Side-chain substitutions in a nanobody designed against a plant SUN domain protein

The starting design was a 120-residue nanobody (VHH) that sat with all three CDR loops against a SUN domain-containing protein from Pentapetalae, possibly just one domain of it. Every complex here was modeled, and every binding outcome was a prediction drawn from those models rather than a measurement.

Target sequence: MNHGVHRNAERMLKPSFGEPGQCFPLKGSSGFVVIRLRAAIVPEAITLEHVAQSVAYDRSSAPKHCRVSGWFQGHKGLETETVDNMLLLTDFTYDLEKSNAQTFNVLDEIRSSVVDTVRFDFSSNHGSPSHTCIYRLRVHGHEPKSVPLIPADS

Starting nanobody: QVKLQQSGGGLVQPGGSLRLSCAASESLLYYPDVGWYRQAPGNQRELVATIRLSGTADYADSVKGRFTISRDNAKNTVYLQMNNLEPGDTAVYYCNLKRLKRGGGEYDYWGQGTQVTVSS

The two are predicted to dock like this:
């Protein structure tokens, strides 16, 4: 399952404590997930975590080239096609030689935007041919002063 | 739907320069990947250059060092600066904007095309 909304995707927002195999697995070396945030935020940074080298021999399932995008959905389903206002928040390379938790700032041009839904894309991993593991994805931000209104005709 | 208006191009001598422009009717912030393609008569359309919203660019080997892609998000315009042009660069050039679908995949939007002719 390399695409689409996954029923258990919100587990990526919870602590996994870094135990091997206690991750959100995605088949293959590329794919994406869509995650609804608990609340609308003005995004500031993204943190991606993988299992620490001290507790896992094989970390090849870590995502490598990544992209995080977001939008405000409100109460509507994920399939609305009237306006597709998905904005790129950041893209980055997750580096196995750095800290297991790595933080990437949201692009300056979009820091005033409000989102309640994010999409995490990976186009490669660190060598696993079978799967990619996401242990934790955190979206940092602050509460907006106002929440975008749902368009009347959607 | 976004409308793309291309400009620039024309006839130029070998070694000359041209700058192509592609103006979008809406914010380029919705288009994380934009690029230029070209098609010569009898050939398939081929990638020339792409640039991400972050500013990272990638080029076909045949144009590296001679062509520069850029994007001006404030003006919603994509550019291709073409230097040291060769007869092999003769083609119709198309701008392309890619927009990610929320549920997966991409929308592709294409400009109308601009003729570039390099001949003495």
């Amino acid at each position: 399952m390399n695409h689409g909304v996954h029923r258990n995707a919100e587990r990526m927002l919870k602590p996994s404590f870094g135990e091997p195999g206690q991750c959100f697995p995605l088949k293959g070396s590329s794919g994406f997930v869509v995650i609804r945030l608990r609340a609308a935020i003005v995004p500031e940074a993204i943190t991606l975590e993988h299992v620490a080298q001290s507790v896992a021999y094989d970390r090849s399932s870590a995502p490598k080239h990544c992209r995080v995008s977001g939008w405000f959905q409100g109460h509507k389903g994920l399939e609305t096609e009237t306006v597709d206002n998905m904005l790129l928040l950041t893209d980055f390379t997750y580096d196995l030689e750095k800290s297991n938790a790595q933080t990437f700032n949201v692009l300056d041009e979009i820091r005033s935007s409000v989102v309640d839904t994010v999409r995490f894309d990976f186009s490669s991993n660190h060598g696993s041919p079978s799967h990619t593991c996401i242990y934790r994805l955190r979206v940092h931000g602050h509460e907006p002063k106002s929440v975008p209104l749902i368009p009347a005709d959607s | 739907q976004v409308k793309l208006q291309q400009s620039g191009g024309g006839l130029v001598q070998p070694g000359g320069s041209l700058r192509l422009s592609c103006a979008a009717s809406e914010s380029l912030l919705y288009y994380p990947d934009v690029g230029w393609y070209r098609q010569a008569p009898g050939n398939q359309r081929e990638l020339v250059a792409t640039i991400r919203l972050s500013g990272t660019a990638d080029y076909a080997d045949s144009v590296k060092g001679r062509f520069t892609i850029s994007r001006d998000n404030a003006k919603n315009t994509v550019y291709l600066q073409m230097n040291n042009l060769e007869p092999g660069d003769t083609a119709v050039y198309y701008c392309n904007l890619k927009r990610l679908k929320r549920g997966g995949g991409e929308y592709d939007y294409w400009g109308q095309g601009t003729q570039v002719t390099v001949s003495s």

Numbering runs sequentially along each chain, not by an antibody scheme. In CDR1, Tyr30 lay against the target's Asn85 and Leu87, Pro32 against its Arg67 and Leu88, and Asp33 formed a salt bridge with that arginine. In CDR2, Arg52 paired with target Asp91, close to the like-charged Arg67, while Leu53 touched target Leu88 and Leu107. In CDR3, Arg99 and Arg102 converged on the target's loop residue Asp84, with Arg102 also reaching its Trp71 and Gln73. Leu100 rested on target Met86, and the Lys101 backbone hydrogen-bonded to target Arg119.

Each round applied substitutions to the running best, initially this design.

Round 1 combined Asp33 to Phe in CDR1 with Gly103 to Glu in CDR3, which was predicted to make the binder more potent. Phe33 lay against target Arg67 in place of the salt bridge. Position 103, which had only grazed target Phe32 and Arg119, now put a negative charge near target Asp84. Elsewhere, Arg52 was no longer close to target Arg67, Leu53 traded target Leu88 for Glu109, and Lys101 lost its backbone hydrogen bond. This round alone could not apportion the credit, and both substitutions were carried forward.

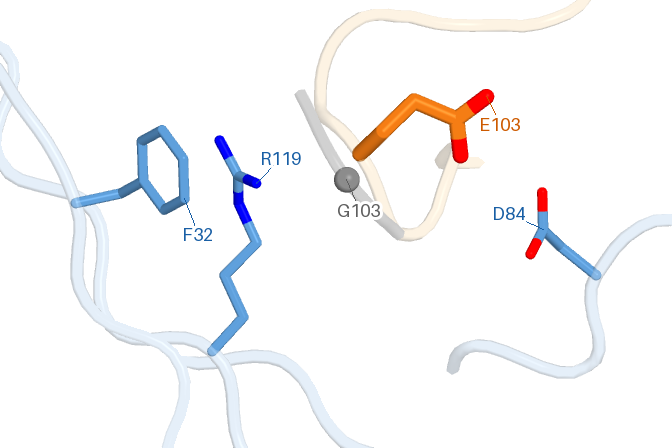
Gly103 to Glu near target Phe32, Asp84 and Arg119, with the old side chain in gray, the new one in orange and target residues in blue. Dashes in these pictures mark polar contacts in a single prediction; the text counts only contacts that most of the models share.

In round 2, the predicted effect of Ser54 to Gly in CDR2 was an improvement over the running best. The serine had made only glancing contact with target Leu107 and Glu109, whereas the glycine backbone hydrogen-bonded to Glu109, which sits in a helix. Glycine's small size and flexibility may have let the loop settle there. Gly54 was kept.

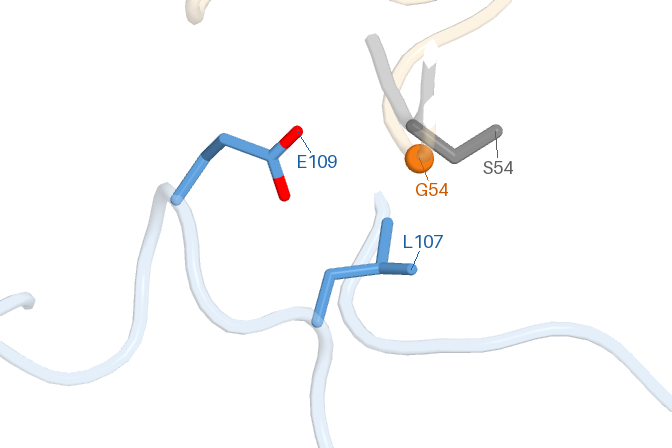
Ser54 to Gly beside target Leu107 and Glu109.

Round 3 paired Arg52 to Tyr in CDR2 with Gly104 to Asp in CDR3, and the binder was expected to bind far worse. No reliable complex emerged. Tyrosine could not reproduce the salt bridge to target Asp91, and aspartate added bulk and charge where glycine had skimmed target Arg119. Either could have been responsible, and both were dropped.

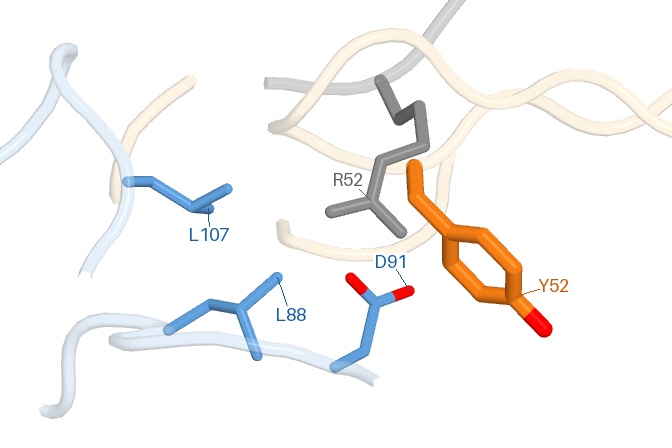
Arg52 to Tyr with target Leu88, Asp91 and Leu107.

Round 4 changed Phe33 back to Asp, which was predicted to leave the binder less potent than the running best. The salt bridge to target Arg67 returned, and Arg102 regained a hydrogen bond to target Gln73, yet the phenylalanine version was still preferred. An aromatic ring can lie against an arginine without the cost of stripping water from a carboxylate, which may explain the result. Phe33 stayed.

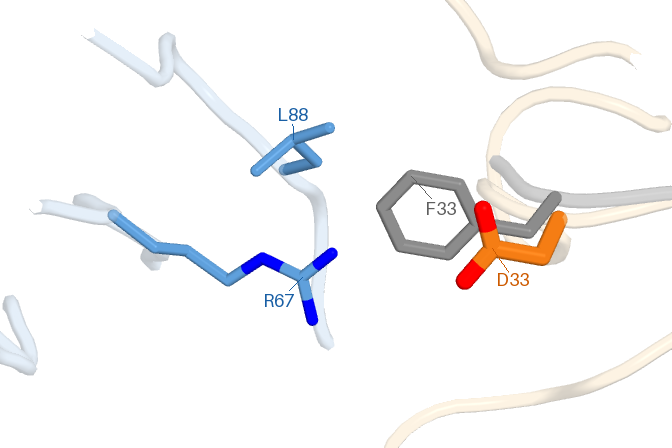
Phe33 to Asp next to target Arg67 and Leu88.

In round 5, the computed effect of Leu53 to Phe in CDR2 was a large reduction in binding. Leucine had nestled against target Leu107 and Glu109, while the variant could not be placed with confidence. Both side chains are hydrophobic, so the ring's size or shape was the likelier problem. Leu53 remained.

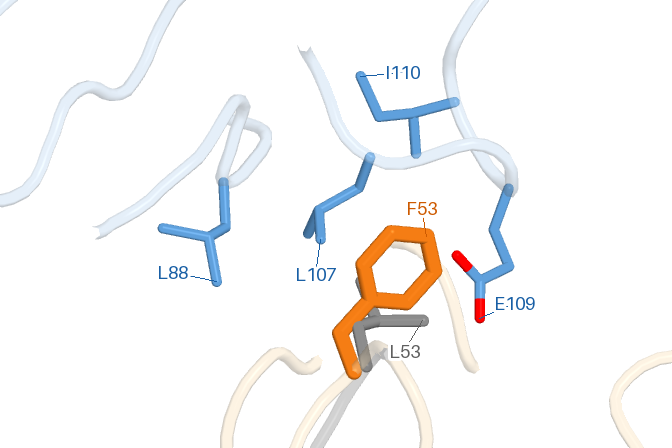
Leu53 to Phe, laid onto the earlier design's pose, with target Leu88, Leu107, Glu109 and Ile110.

With Pro32 to Tyr in CDR1, the round 6 binder was expected to bind far worse. Proline had rested on target Leu88, and the tyrosine version found no dependable binding position. The substitution both freed a constrained backbone and added a large ring, so it may have disturbed the loop as well as the contact. It was discarded.

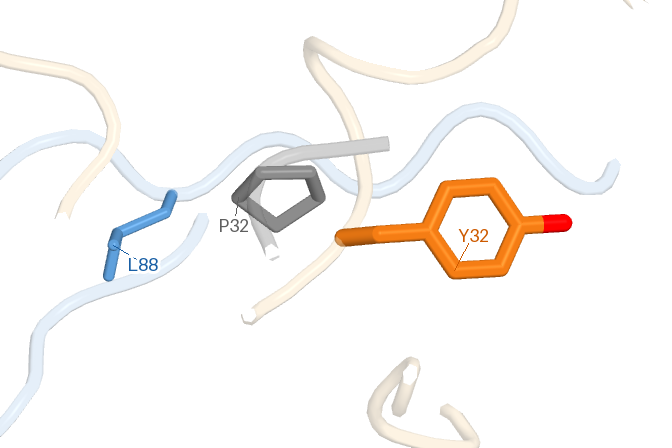
Pro32 to Tyr beside target Leu88.

Round 7 tried Leu100 to Thr in CDR3, which was predicted to render the binder much less potent. Leucine had spanned target Arg67, Met86 and Leu88, a surface offering plenty of nonpolar contact. Threonine is shorter and more polar and probably could not cover it, though the modeled complex was too uncertain to show this. It was not kept.

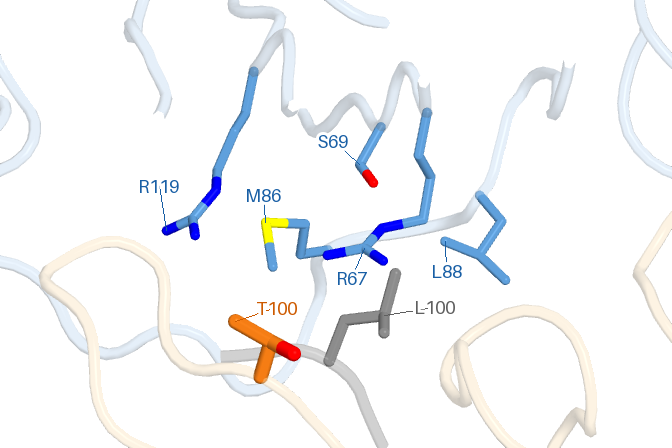
Leu100 to Thr among target Arg67, Ser69, Met86, Leu88 and Arg119.

In round 8, the modeled effect of Arg102 to Asp in CDR3 was a steep drop in binding. Arginine had lain along target Trp71, Asp84 and Met86 and hydrogen-bonded to Asn85. Aspartate kept the backbone bond to target Arg119 but otherwise only touched Val83 and bonded to its backbone. A short acid was presumably a poor match for a loop already carrying Glu81 and Asp84. Arg102 stayed.

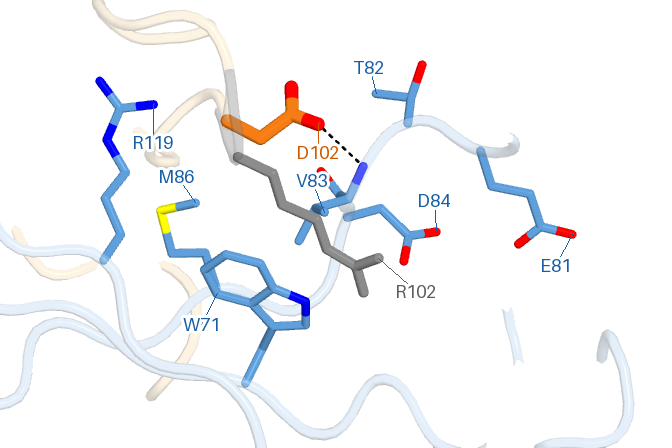
Arg102 to Asp with target Trp71, Glu81, Val83, Asp84, Met86 and Arg119.

With Arg102 to Leu in round 9, the binder was expected to bind worse than the running best. Leucine retained the contact with target Trp71 and the backbone bond to Arg119, and added Val83, but gave up Asp84, Asn85 and Met86. It seemed to replace some of arginine's nonpolar contact without supplying its reach or polar tip, and it was set aside.

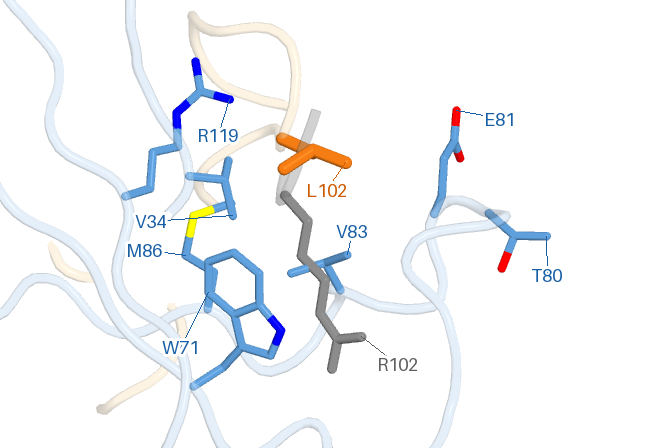
Arg102 to Leu with target Trp71, Glu81, Val83, Met86 and Arg119.

Round 10 tried Leu100 to Trp, which was predicted to make the binder more potent. Where leucine had touched target Arg67, Met86 and Leu88, tryptophan concentrated on Arg67, and the binder's Phe33 lost its contact there. Neighboring Arg99 now lay against target Asp84, formed a salt bridge with it and hydrogen-bonded to the Met86 backbone. The gain may have come from the broad indole meeting the arginine, from the better seating of Arg99, or both. Trp100 joined the running best.

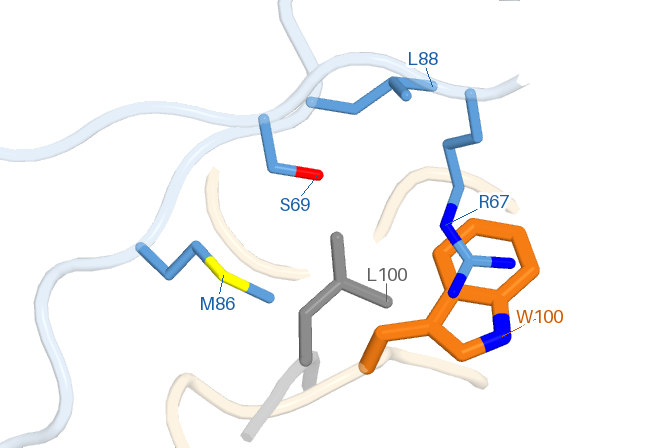
Leu100 to Trp with target Arg67, Ser69, Met86 and Leu88.

In round 11, the computed effect of Leu53 to Lys together with Gly55 to Arg, both in CDR2, was a large reduction. Position 53 left target Leu107, Glu109 and Ile110 for Leu88, and Arg55 found no stable partner, although glycine had grazed Glu109. Gly54 lost its hydrogen bond, and in CDR1 Leu29 and Pro32 came off target Ile110 and Leu88. Tyr107 of the binder picked up target Asp84, but the added positive charges never paired with Glu109. Neither was retained.

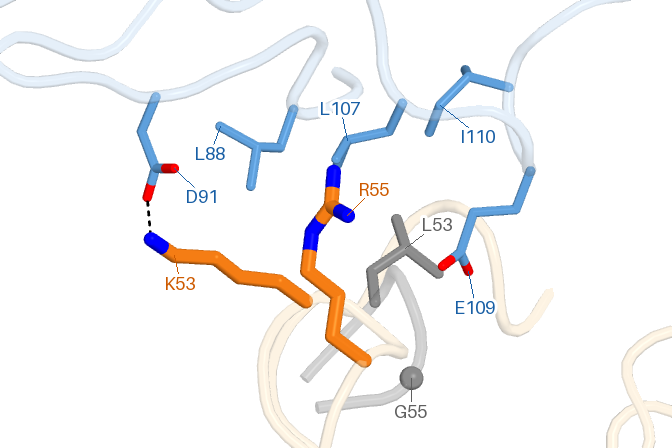
Leu53 to Lys and Gly55 to Arg with target Leu88, Asp91, Leu107, Glu109 and Ile110.

With Arg102 to Ile in round 12, the binder was expected to bind far worse. In the running best, this arginine now formed salt bridges with target Glu81 and Asp84 while still contacting Trp71, Asn85 and Met86. Isoleucine kept only Trp71 and the backbone bond to target Arg119, and the adjacent Arg99 and Lys101 also lost contacts. As with aspartate and leucine, the missing length and positive charge offered a likely explanation. Arg102 remained.

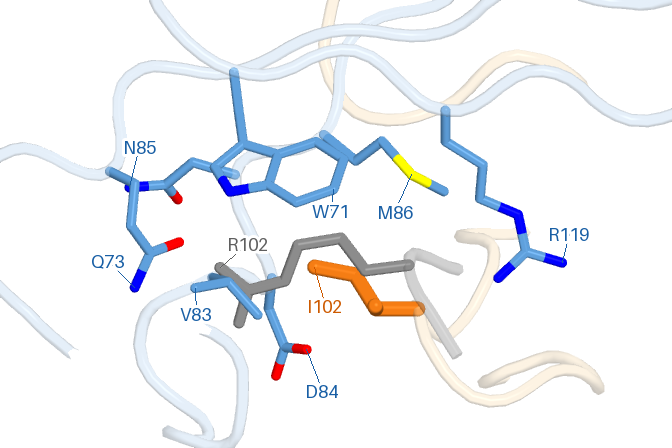
Arg102 to Ile with target Trp71, Val83, Asp84, Asn85, Met86 and Arg119.

Round 13 combined Gly55 to Asp in CDR2 with Gly104 to Ser in CDR3, which was predicted to render the binder much less potent. Asp55 brought a like charge near target Glu109. Ser104 gained a hydrogen bond to target Arg119, and Arg102 one to Thr82, but Arg99 lost its packing against target Asp84 and its bond to Met86. Repulsion or lost glycine flexibility could have outweighed the new bonds. Both glycines stayed.

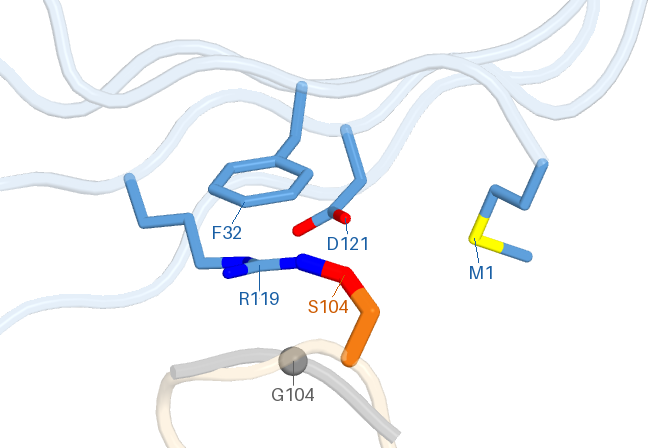
Gly104 to Ser with target Met1, Phe32, Arg119 and Asp121.

In round 14, the modeled effect of Glu103 to Leu plus Gly104 to Ala in CDR3 was a large reduction in binding. Both original residues had only brushed target Arg119. Leu103 did little more, also grazing target Leu78, and Ala104 made no lasting contact. Arg99, however, lost its salt bridge to target Asp84 and its bond to Met86, suggesting an indirect effect through loop shape. The pair was dropped.

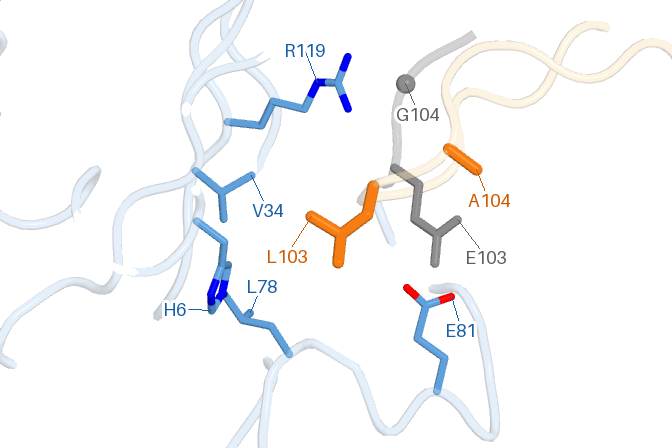
Glu103 to Leu and Gly104 to Ala with target His6, Val34, Leu78, Glu81 and Arg119.

With Tyr30 to Lys in CDR1 and Trp100 to Gln in CDR3, the round 15 binder was expected to bind far worse. Tyrosine had covered target Asn85 and Leu87, whereas lysine hardly reached Val83 and Leu87. Gln100 hydrogen-bonded to target Arg67 and Phe33 returned to that residue, but Arg99, Lys101 and Arg102 each lost contact along the target's Asp84 loop. Losing either aromatic surface could have mattered, and neither substitution was kept.

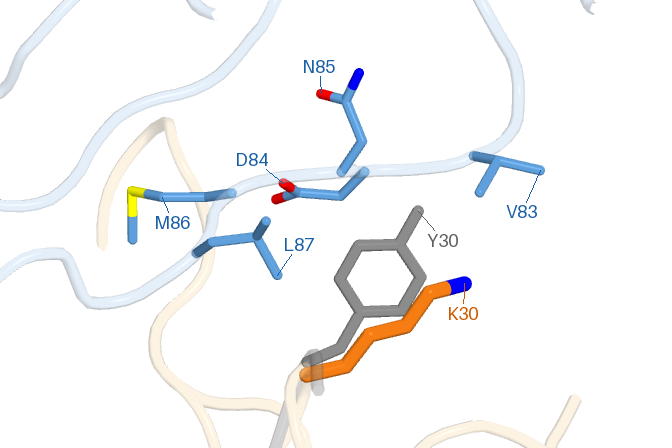
Tyr30 to Lys with target Val83, Asp84, Asn85, Met86 and Leu87.

Round 16 tried Leu29 to Val in CDR1, which was predicted to leave the binder far less potent. Valine kept leucine's contact with target Ile110 and added Leu87, so the local contacts did not explain the result. Farther away, Arg99 lost its hold on target Asp84 and Met86, while Glu103 came near the like-charged Asp84. The shorter side chain may have shifted how the whole binder sat. Leu29 stayed.

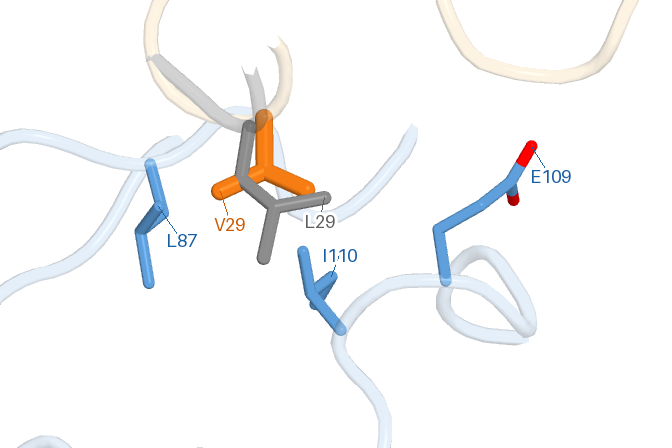
Leu29 to Val with target Leu87, Glu109 and Ile110.

In round 17, the computed effect of Arg52 to Ser in CDR2 with Trp100 to Glu in CDR3 was a sharp reduction. The pair removed both the salt bridge to target Asp91 and the ring against target Arg67. Glutamate could in principle have paired with that arginine, but no trustworthy complex formed. The two effects could not be separated, and both substitutions were discarded.

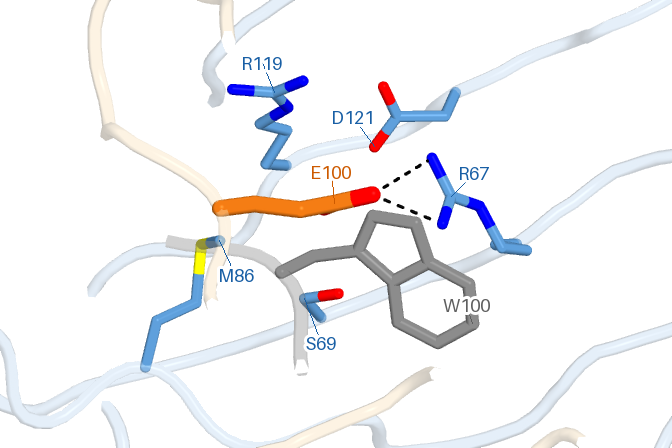
Trp100 to Glu with target Arg67, Ser69, Met86, Arg119 and Asp121.

With Arg99 to Pro and Gly104 to Ser, both in CDR3, the round 18 binder was expected to bind far worse. Its position on the target was left uncertain. Proline could not replace arginine's salt bridge to target Asp84 or its bonds to the Asp84 and Met86 backbone, and it would restrict the loop. Serine again replaced the glycine near target Arg119, so proline could not take sole blame. Neither was kept.

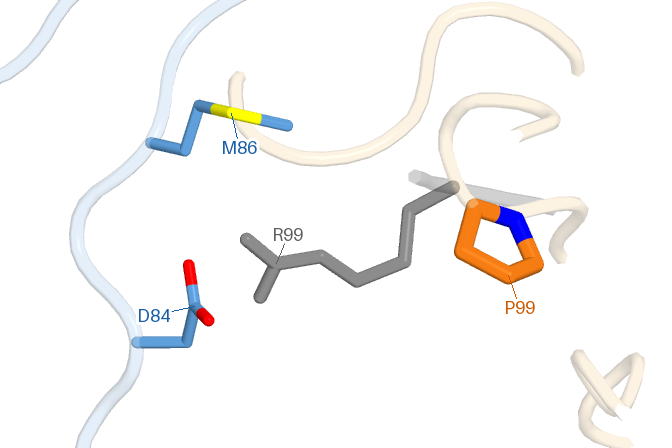
Arg99 to Pro, laid onto the earlier design's pose, with target Asp84 and Met86.

The best design overall was the one from round 10, carrying Asp33 to Phe, Ser54 to Gly, Leu100 to Trp and Gly103 to Glu. It was predicted to bind far better than the starting design, with a confidently modeled interface.

Final nanobody: QVKLQQSGGGLVQPGGSLRLSCAASESLLYYPFVGWYRQAPGNQRELVATIRLGGTADYADSVKGRFTISRDNAKNTVYLQMNNLEPGDTAVYYCNLKRWKREGGEYDYWGQGTQVTVSS

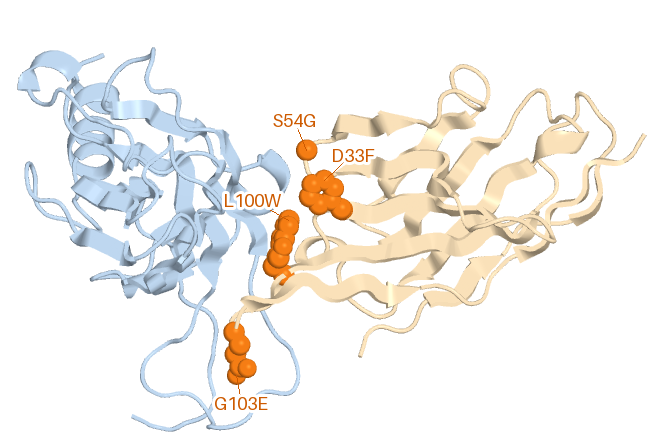
The whole final complex, with the target in pale blue, the binder in pale orange and side chains that differ from the start as orange spheres.

The predictions favored long, positively charged side chains against the target's acidic loop around Glu81 and Asp84. Arg102 had the most direct support, since an acid and two aliphatic replacements all fared worse. Arg99 was changed only as part of a pair, but several poorer variants loosened its contacts. Near target Arg67, the models favored aromatics: Trp over Leu at binder position 100, with Thr far behind Leu, and Phe over Asp at 33, although Phe33 no longer touched that arginine in the final model.

Along target Leu88, Leu107 and Ile110, the predictions favored closely fitted nonpolar residues, namely Pro32, Leu53 and Leu29, with Gly54 letting the backbone reach target Glu109. Tyr30 on target Leu87 and Arg52 paired with target Asp91 looked worth keeping, as did Glu103 and the glycines at 55 and 104, though none was tested alone. The models argued against larger rings at 32 or 53, shortening Leu29, and assuming that a new hydrogen bond or salt bridge would repay the contacts it displaced.